Engineer: The target is a pterin-binding domain-containing protein: MVTKALFVRLEAKPGKEQEVEDFLMGGLPLVEQEPATIAWFGLKIAPSVYGIFDAFPDDAGRKAHLSGKVAEALMAKAPELFAHSPEIMNIDVLAAKLPS

The starting binder is a nanobody: QVQLQESGGGLVQAGGSLRLSCAASGSGSDIYFTGWYRQAPGKEREQVAGIFWNGVEIYADSVKGRFTISRDNDTVYLQMNSLKPEDTAVYYCAAILIEGGGYITFQFYWGQGTQVTVSS

Here is the predicted structure of the unmutated complex.
Amino acid sequence: MVTKALFVRLEAKPGKEQEVEDFLMGGLPLVEQEPATIAWFGLKIAPSVYGIFDAFPDDAGRKAHLSGKVAEALMAKAPELFAHSPEIMNIDVLAAKLPS
Amino acid sequence: QVQLQESGGGLVQAGGSLRLSCAASGSGSDIYFTGWYRQAPGKEREQVAGIFWNGVEIYADSVKGRFTISRDNDTVYLQMNSLKPEDTAVYYCAAILIEGGGYITFQFYWGQGTQVTVSS
Repeated sequence: MVTKALFVRLEAKPGKEQEVEDFLMGGLPLVEQEPATIAWFGLKIAPSVYGIFDAFPDDAGRKAHLSGKVAEALMAKAPELFAHSPEIMNIDVLAAKLPS
Repeated sequence: QVQLQESGGGLVQAGGSLRLSCAASGSGSDIYFTGWYRQAPGKEREQVAGIFWNGVEIYADSVKGRFTISRDNDTVYLQMNSLKPEDTAVYYCAAILIEGGGYITFQFYWGQGTQVTVSS
């Protein structure tokens, strides 16, 4: 089950929206290699506002994700793509329903 | 809040070495990530190397095997060996802090840059 999550808010610079969407779609094959990332969502929230939501069994899984290939790609792309510094929230999961 | 001061840039012949330093001060928060980025004239800024809070190191493909990142307390170093003319750029240190509580507020704090020039 999941007990920890992250939400990352990403706001695209004007004209970079497609590149942010490509970045998010490119995150899926990277995260597929992370056994402790139980759920992962690349999100479009509003016309220039995006996000990542993901969930982990514990803090160790979350920490591994925070220094993994998706994090590496985010650190590389953030100066080019995002209007503001990414906002990352550490979340305790109080309740969850996942596929069996 | 953090302030970053780069040093160690300069002029060097191809094949030479330089060591860049990035000293952090003024922060009441832990550092999540420190990275080196570079920008050559007419090019976009690109990531060179970085180190996460847990010691995980990352490198751009173009510098793997030649550059080594390391950290000692509040100072992050970039050892640059086997330098090539294409490594010529302004090198910037950048850091992201961890705030307390249930948040990480990612704020990229940038240094002012240090020039590295590699002559052929």

With residues numbered sequentially along each chain, how does it sit?

Analyst: Every structure and binding change here is a computed prediction, not an observation. The binder covers a helical stretch of the target, with Tyr32, Phe33, Phe52 and Ile96 gathered around target Met75. Its CDR2 loop lies by target Ser67, while CDR3 pairs backbone to backbone with target Pro86 and Ile88, at the edge of a strand.

Engineer: The first mutant combines Phe33Trp, Val56Ser and Ile104Leu. Binder Phe33 touches target Met75, Val56 touches Ser67, and Ile104 pairs with Ile88. How does predicted affinity change?

Analyst: It falls, so the start remains the parent sequence. Trp33 and Leu104 keep the old contacts, while Ser56 has no lasting partner. That loss may matter, but the edits cannot be judged separately.

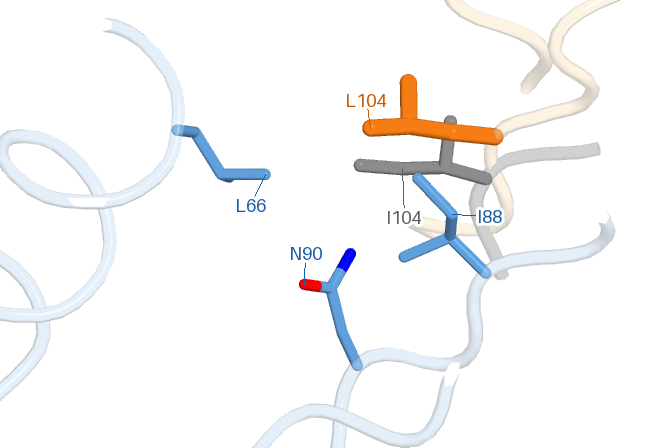
Ile104Leu near target Leu66, Ile88 and Asn90, with the old side chain gray, the new one orange and target residues blue. Dashes in these pictures mark polar contacts in a single prediction; the text goes by what most predictions agree on, which may be fewer bonds.

Engineer: Take Tyr32Phe, Phe33Tyr and Phe52Tyr. All three old rings touch target Met75; Tyr32 also hydrogen-bonds to the Leu66 backbone, and Phe52 meets Ser67 and Ala71. Is binding predicted to be better?

Analyst: No, far worse, and the binder cannot be placed reliably. Removing a bonding hydroxyl and adding others to a greasy patch could both hurt, though neither is tested alone.

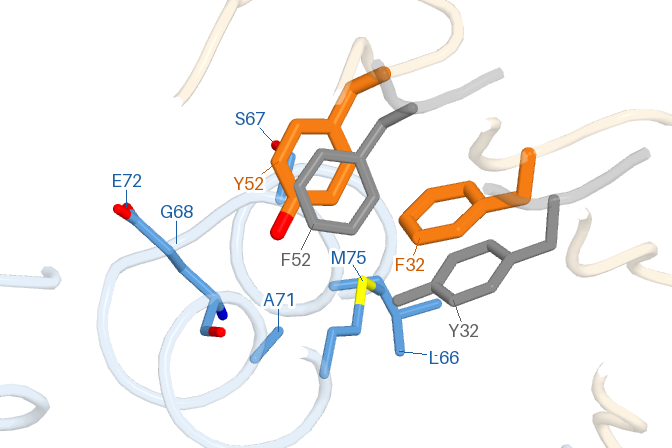
Phe52Tyr and Tyr32Phe near target Leu66, Ser67, Ala71 and Met75.

Engineer: Next come Tyr32Leu, Tyr103Phe and Phe106Gly. Tyr32 holds target Leu66, Tyr103 touches Met89, and Phe106 lies against Met75, Pro86 and Ile88. Is this a stronger predicted binder than the parent sequence?

Analyst: No, much weaker, with no trustworthy arrangement. Two interface rings disappear, and glycine makes CDR3 more flexible, any of which might contribute.

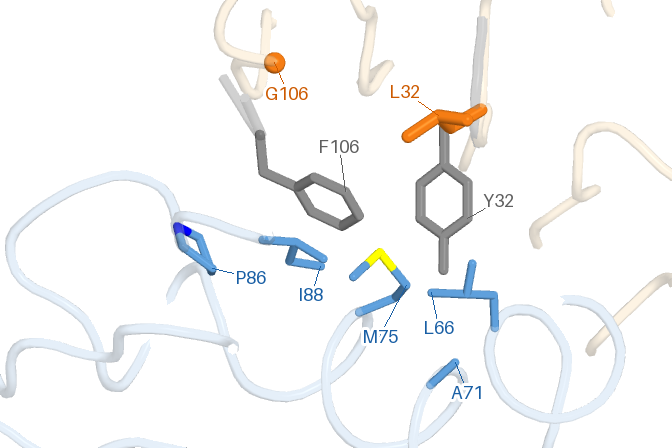
Phe106Gly and Tyr32Leu laid onto the earlier pose, near target Leu66, Met75, Pro86 and Ile88.

Engineer: Consider Val56Lys, Ile104Tyr and Thr105Arg. Val56 touches target Ser67, Ile104 pairs with Ile88, and Thr105 has no regular partner. Which way is affinity predicted to shift?

Analyst: Upward, and all three edits enter the parent sequence. Lys56 forms a salt bridge with target Glu72 and bonds to the Ser67 backbone. Arg105 bridges to Glu87, and Tyr104 keeps the backbone pairing while reaching Asn90. Matching the target's acidic residues plausibly helps, but the credit belongs to the set.

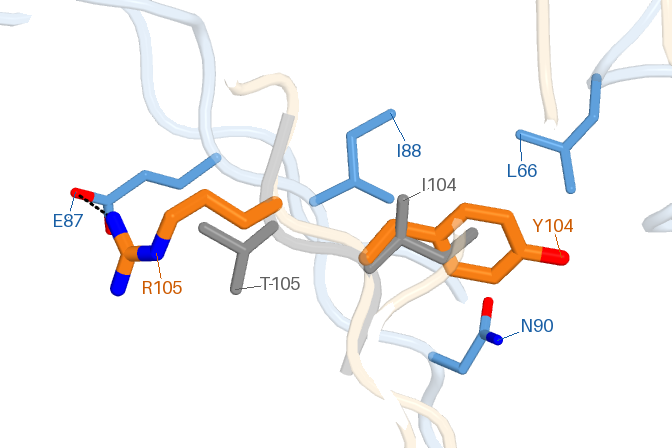
Ile104Tyr and Thr105Arg near target Glu87, Ile88 and Asn90.

Engineer: In CDR3, Phe106 now rests on target Ile88, and its backbone bonds to Ser85 and Pro86. Does the Phe106Leu mutant hold on more tightly?

Analyst: Seemingly not; its predicted grip stays similar, and Phe106 stays. Leucine keeps those bonds and touches target Leu74, Pro86 and Ile88. Another sizeable hydrophobic side chain apparently serves as well.

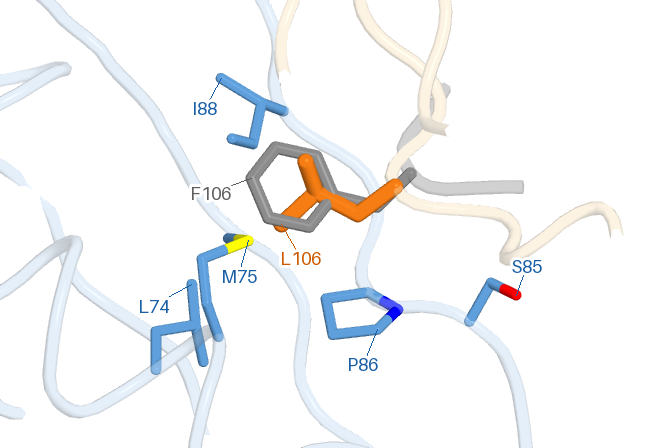
Phe106Leu near target Leu74, Ser85, Pro86 and Ile88.

Engineer: Ile96, also in CDR3, sits against target Met75. Describe the change in predicted affinity from Ile96Arg.

Analyst: It falls steeply, and no dependable complex emerges. A long, charged side chain is probably hard to accommodate in the hydrophobic cluster around that methionine.

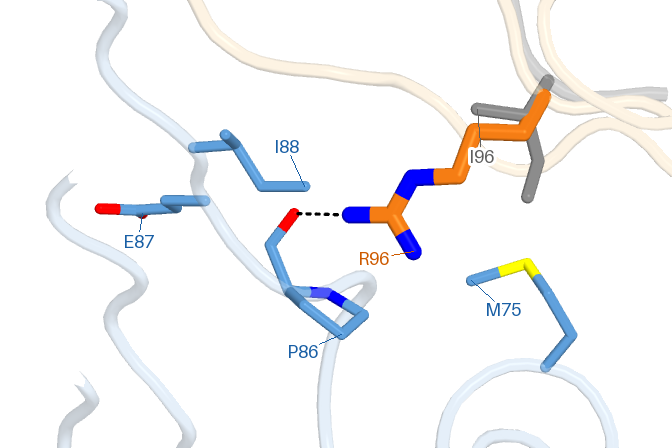
Ile96Arg near target Met75, Pro86 and Ile88.

Engineer: Back to Phe106, with its contacts to target Ser85, Pro86 and Ile88. Does the binder bind better with Phe106Tyr?

Analyst: Yes, better by prediction, and this becomes the parent sequence. Tyr106 touches target Leu66, Ile88 and Asn90, and hydrogen-bonds to Asn90. The backbone pairing slides along the strand, so Tyr106 now pairs with Ile88 and Tyr104 with Asn90. Binder Arg45 gains Pro79, though some contacts fade, including Phe52 against Met75. The added hydroxyl seems to favor a new alignment of CDR3.

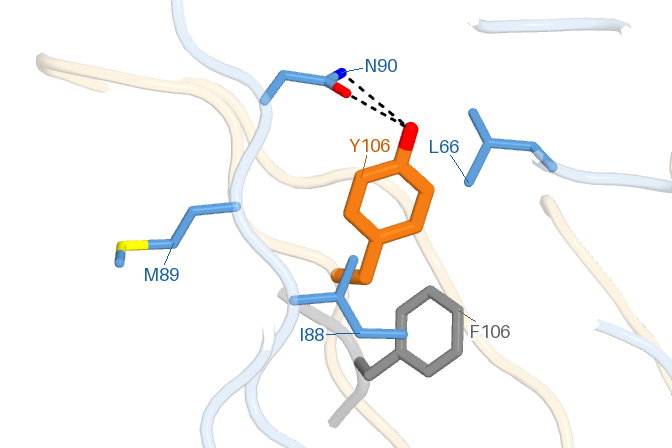
Phe106Tyr, with the old binder laid onto the new pose, near target Leu66, Ile88, Met89 and Asn90.

Engineer: Further along CDR3, Phe108 now covers target Ser85 and Pro86. Is Phe108Leu expected to be a stronger binder?

Analyst: No, weaker. Leu108 keeps only Ser85, and binder Tyr106 loses touch with Leu66. The broad ring probably covers the proline better and helps position the loop.

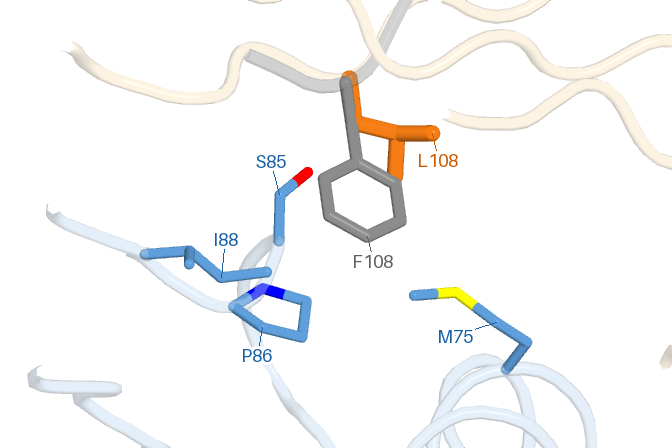
Phe108Leu near target Ser85, Pro86 and Ile88.

Engineer: Now combine Asn54Trp, Tyr104Leu and Tyr106His. Asn54 hydrogen-bonds to target Ser67, while the tyrosines pair with Asn90 and Ile88. Predict the direction of the shift.

Analyst: Downward; affinity likely drops a long way. The binder's position becomes uncertain. With both CDR2 and the strand pairing altered, the cause cannot be pinned on one edit.

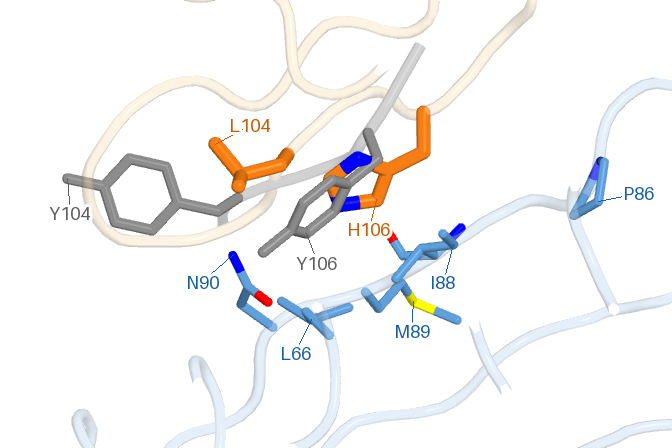
Tyr106His and Tyr104Leu near target Leu66, Ile88 and Asn90.

Engineer: In CDR2, Lys56 bridges to target Glu72 and bonds to the Ser67 backbone. Does Lys56His tighten the hold?

Analyst: Seemingly not; the modelled grip is about equal, so lysine stays. His56 touches Ser67 and hydrogen-bonds to Glu72, while binder Phe52 gains Leu66. A hydrogen bond to the glutamate may be enough, without a full positive charge.

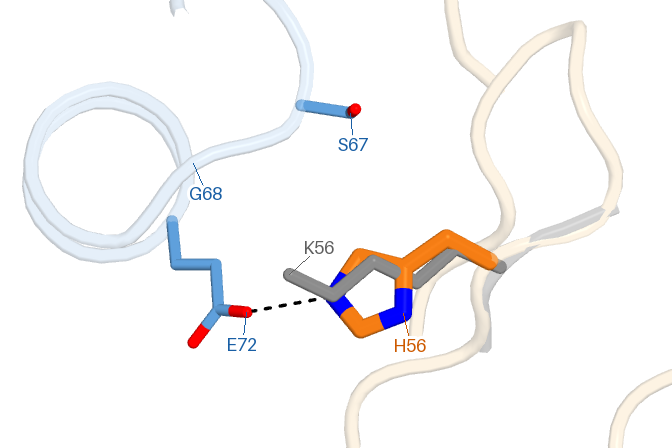
Lys56His near target Ser67, Gly68 and Glu72.

Engineer: Nearby, Asn54 hydrogen-bonds to target Ser67. What does Asn54Ser do to predicted affinity?

Analyst: It lowers it. Ser54 only grazes Ser67, and added contact between binder Lys56 and Glu72 does not compensate. Serine is polar too, but probably too short to keep the bond.

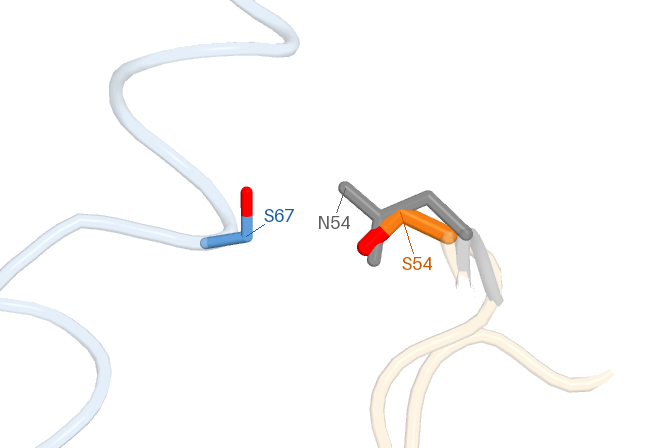
Asn54Ser beside target Ser67.

Engineer: Take Asn54Gln, Lys56Asn and Phe108Ile together. The old residues meet target Ser67, Glu72 and the Ser85–Pro86 loop, respectively. Does the prediction show better binding?

Analyst: No, much worse, without a credible binding arrangement. Positions 54 and 108 have each proved sensitive to a different substitution, so losses may be adding up, but each edit's share is unknown.

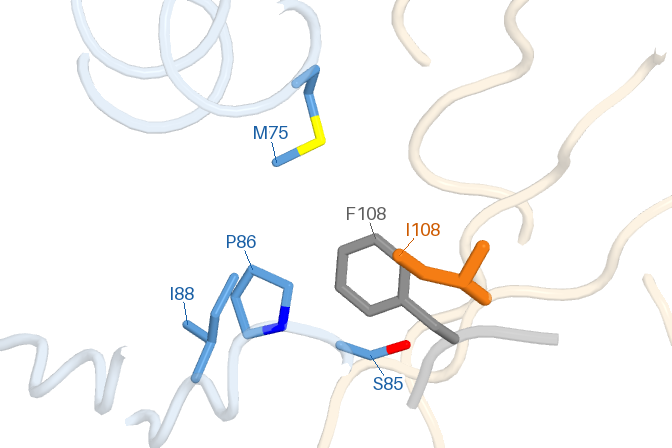
Phe108Ile near target Met75, Ser85, Pro86 and Ile88.

Engineer: Trp53 in CDR2 spans target Lys63, Leu66 and Ser67. Is Trp53Val stronger than the parent sequence?

Analyst: No, it is predicted to be far weaker. Val53 makes no lasting contact, and binder Tyr32 loses Met75, although Trp110 gains Pro79. Valine presumably cannot replace the wide ring that covers this part of the helix.

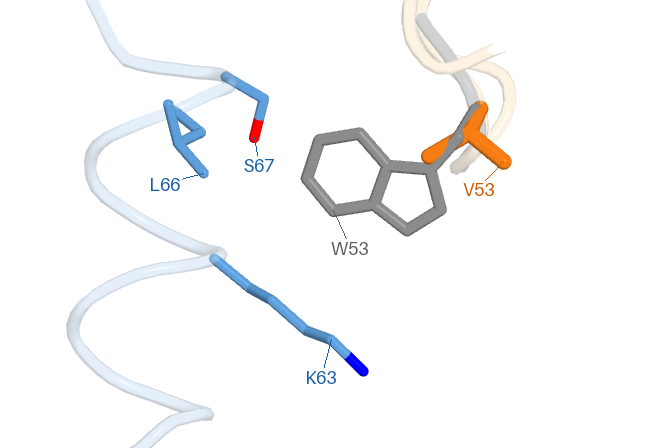
Trp53Val near target Lys63, Leu66 and Ser67.

Engineer: Tyr104 pairs through its backbone with target Asn90. In which direction does Tyr104Arg move affinity?

Analyst: Neither; predicted affinity is about unchanged, and tyrosine stays. Arg104 keeps the pairing and rests against Asn90. A contact made by the backbone can plausibly tolerate quite different side chains.

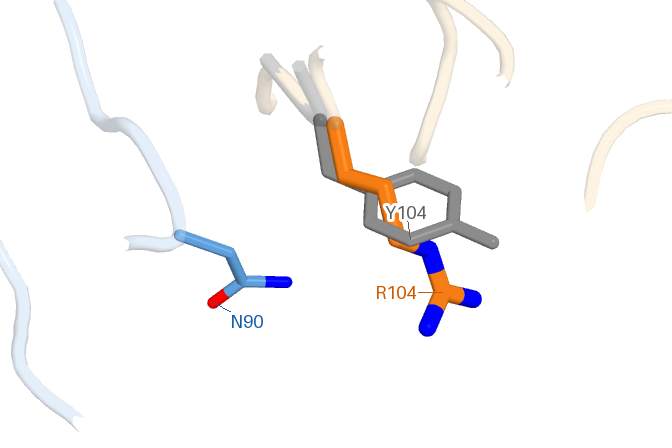
Tyr104Arg beside target Asn90.

Engineer: Tyr106 touches target Leu66, Ile88 and Asn90, bonding to the latter two. Does the Tyr106Thr mutant hold on more tightly?

Analyst: Seemingly not; its predicted grip loosens. Thr106 touches Ile88 and bonds to the Pro86 backbone, and binder Tyr104 loses its pairing with Asn90. Some earlier contacts return, suggesting that the loop slips back. A hydroxyl apparently needs tyrosine's reach and bulk to help here.

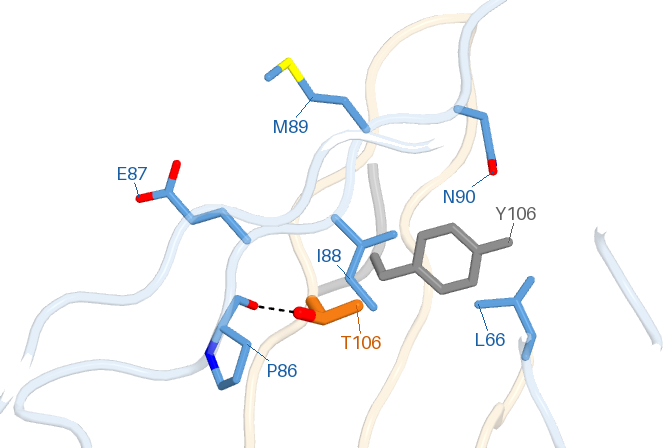
Tyr106Thr near target Leu66, Pro86, Ile88 and Asn90.

Engineer: Phe52 in CDR2 lies against target Ser67, Ala71 and Glu72. Describe the change in predicted affinity from Phe52Lys.

Analyst: It drops sharply, leaving no reliable placement. Although Glu72 is close, this position probably needs a flat, nonpolar surface against the helix more than a complementary charge.

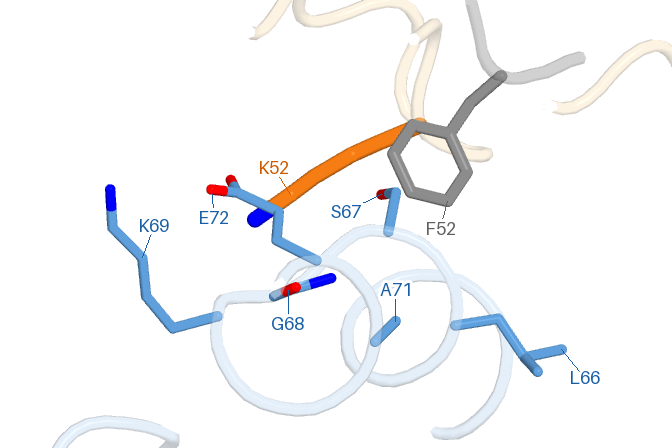
Phe52Lys laid onto the earlier pose, near target Ser67, Ala71 and Glu72.

Engineer: Tyr103 in CDR3 now only brushes target Asn90. Is binding better with Tyr103Arg?

Analyst: Yes, better in the prediction, and the edit is kept. The Arg103 backbone hydrogen-bonds to Asn90, while binder Tyr104 now touches and bonds to Asp92. Arginine makes no salt bridge, so the benefit may be indirect, through how the loop settles along the strand.

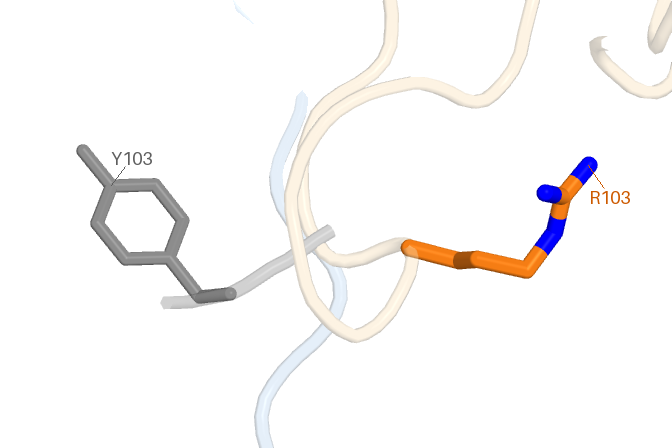
Tyr103Arg, with the old binder laid onto the new pose and no target residue close enough to be drawn.

Engineer: Which design is best overall?

Analyst: That last mutant, carrying Val56Lys, Tyr103Arg, Ile104Tyr, Thr105Arg and Phe106Tyr. It is predicted to bind far better than the start, with a confidently modelled interface.

Its sequence is: QVQLQESGGGLVQAGGSLRLSCAASGSGSDIYFTGWYRQAPGKEREQVAGIFWNGKEIYADSVKGRFTISRDNDTVYLQMNSLKPEDTAVYYCAAILIEGGGRYRYQFYWGQGTQVTVSS

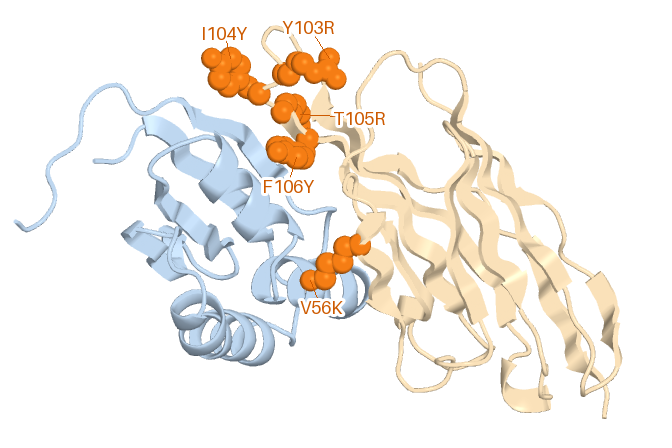
The final complex, with the target pale blue, the binder pale orange and side chains that differ from the start as orange spheres.

Engineer: What does this target want from a binder?

Analyst: Along the helical face, the predictions favor hydrophobic cover: binder Tyr32, Phe33 and Ile96 around target Met75, with large rings at 52 and 53 by Ser67. Only 52, 53 and 96 are tested singly. Beside them, they favor Asn54 for its bond to Ser67, and lysine or histidine at 56 facing Glu72.

Along the strand, they favor CDR3 backbone pairing with target Ile88 and Asn90, supported by Tyr106, Arg103 and Phe108. Position 104 accepts tyrosine or arginine, judged before Tyr103Arg. Arg105 has no steady contact in the final complex, so its value is uncertain.

The predictions argue against putting a positive charge at 52 or 96, shrinking Trp53, Asn54 or Phe108, and using a short polar residue at 106.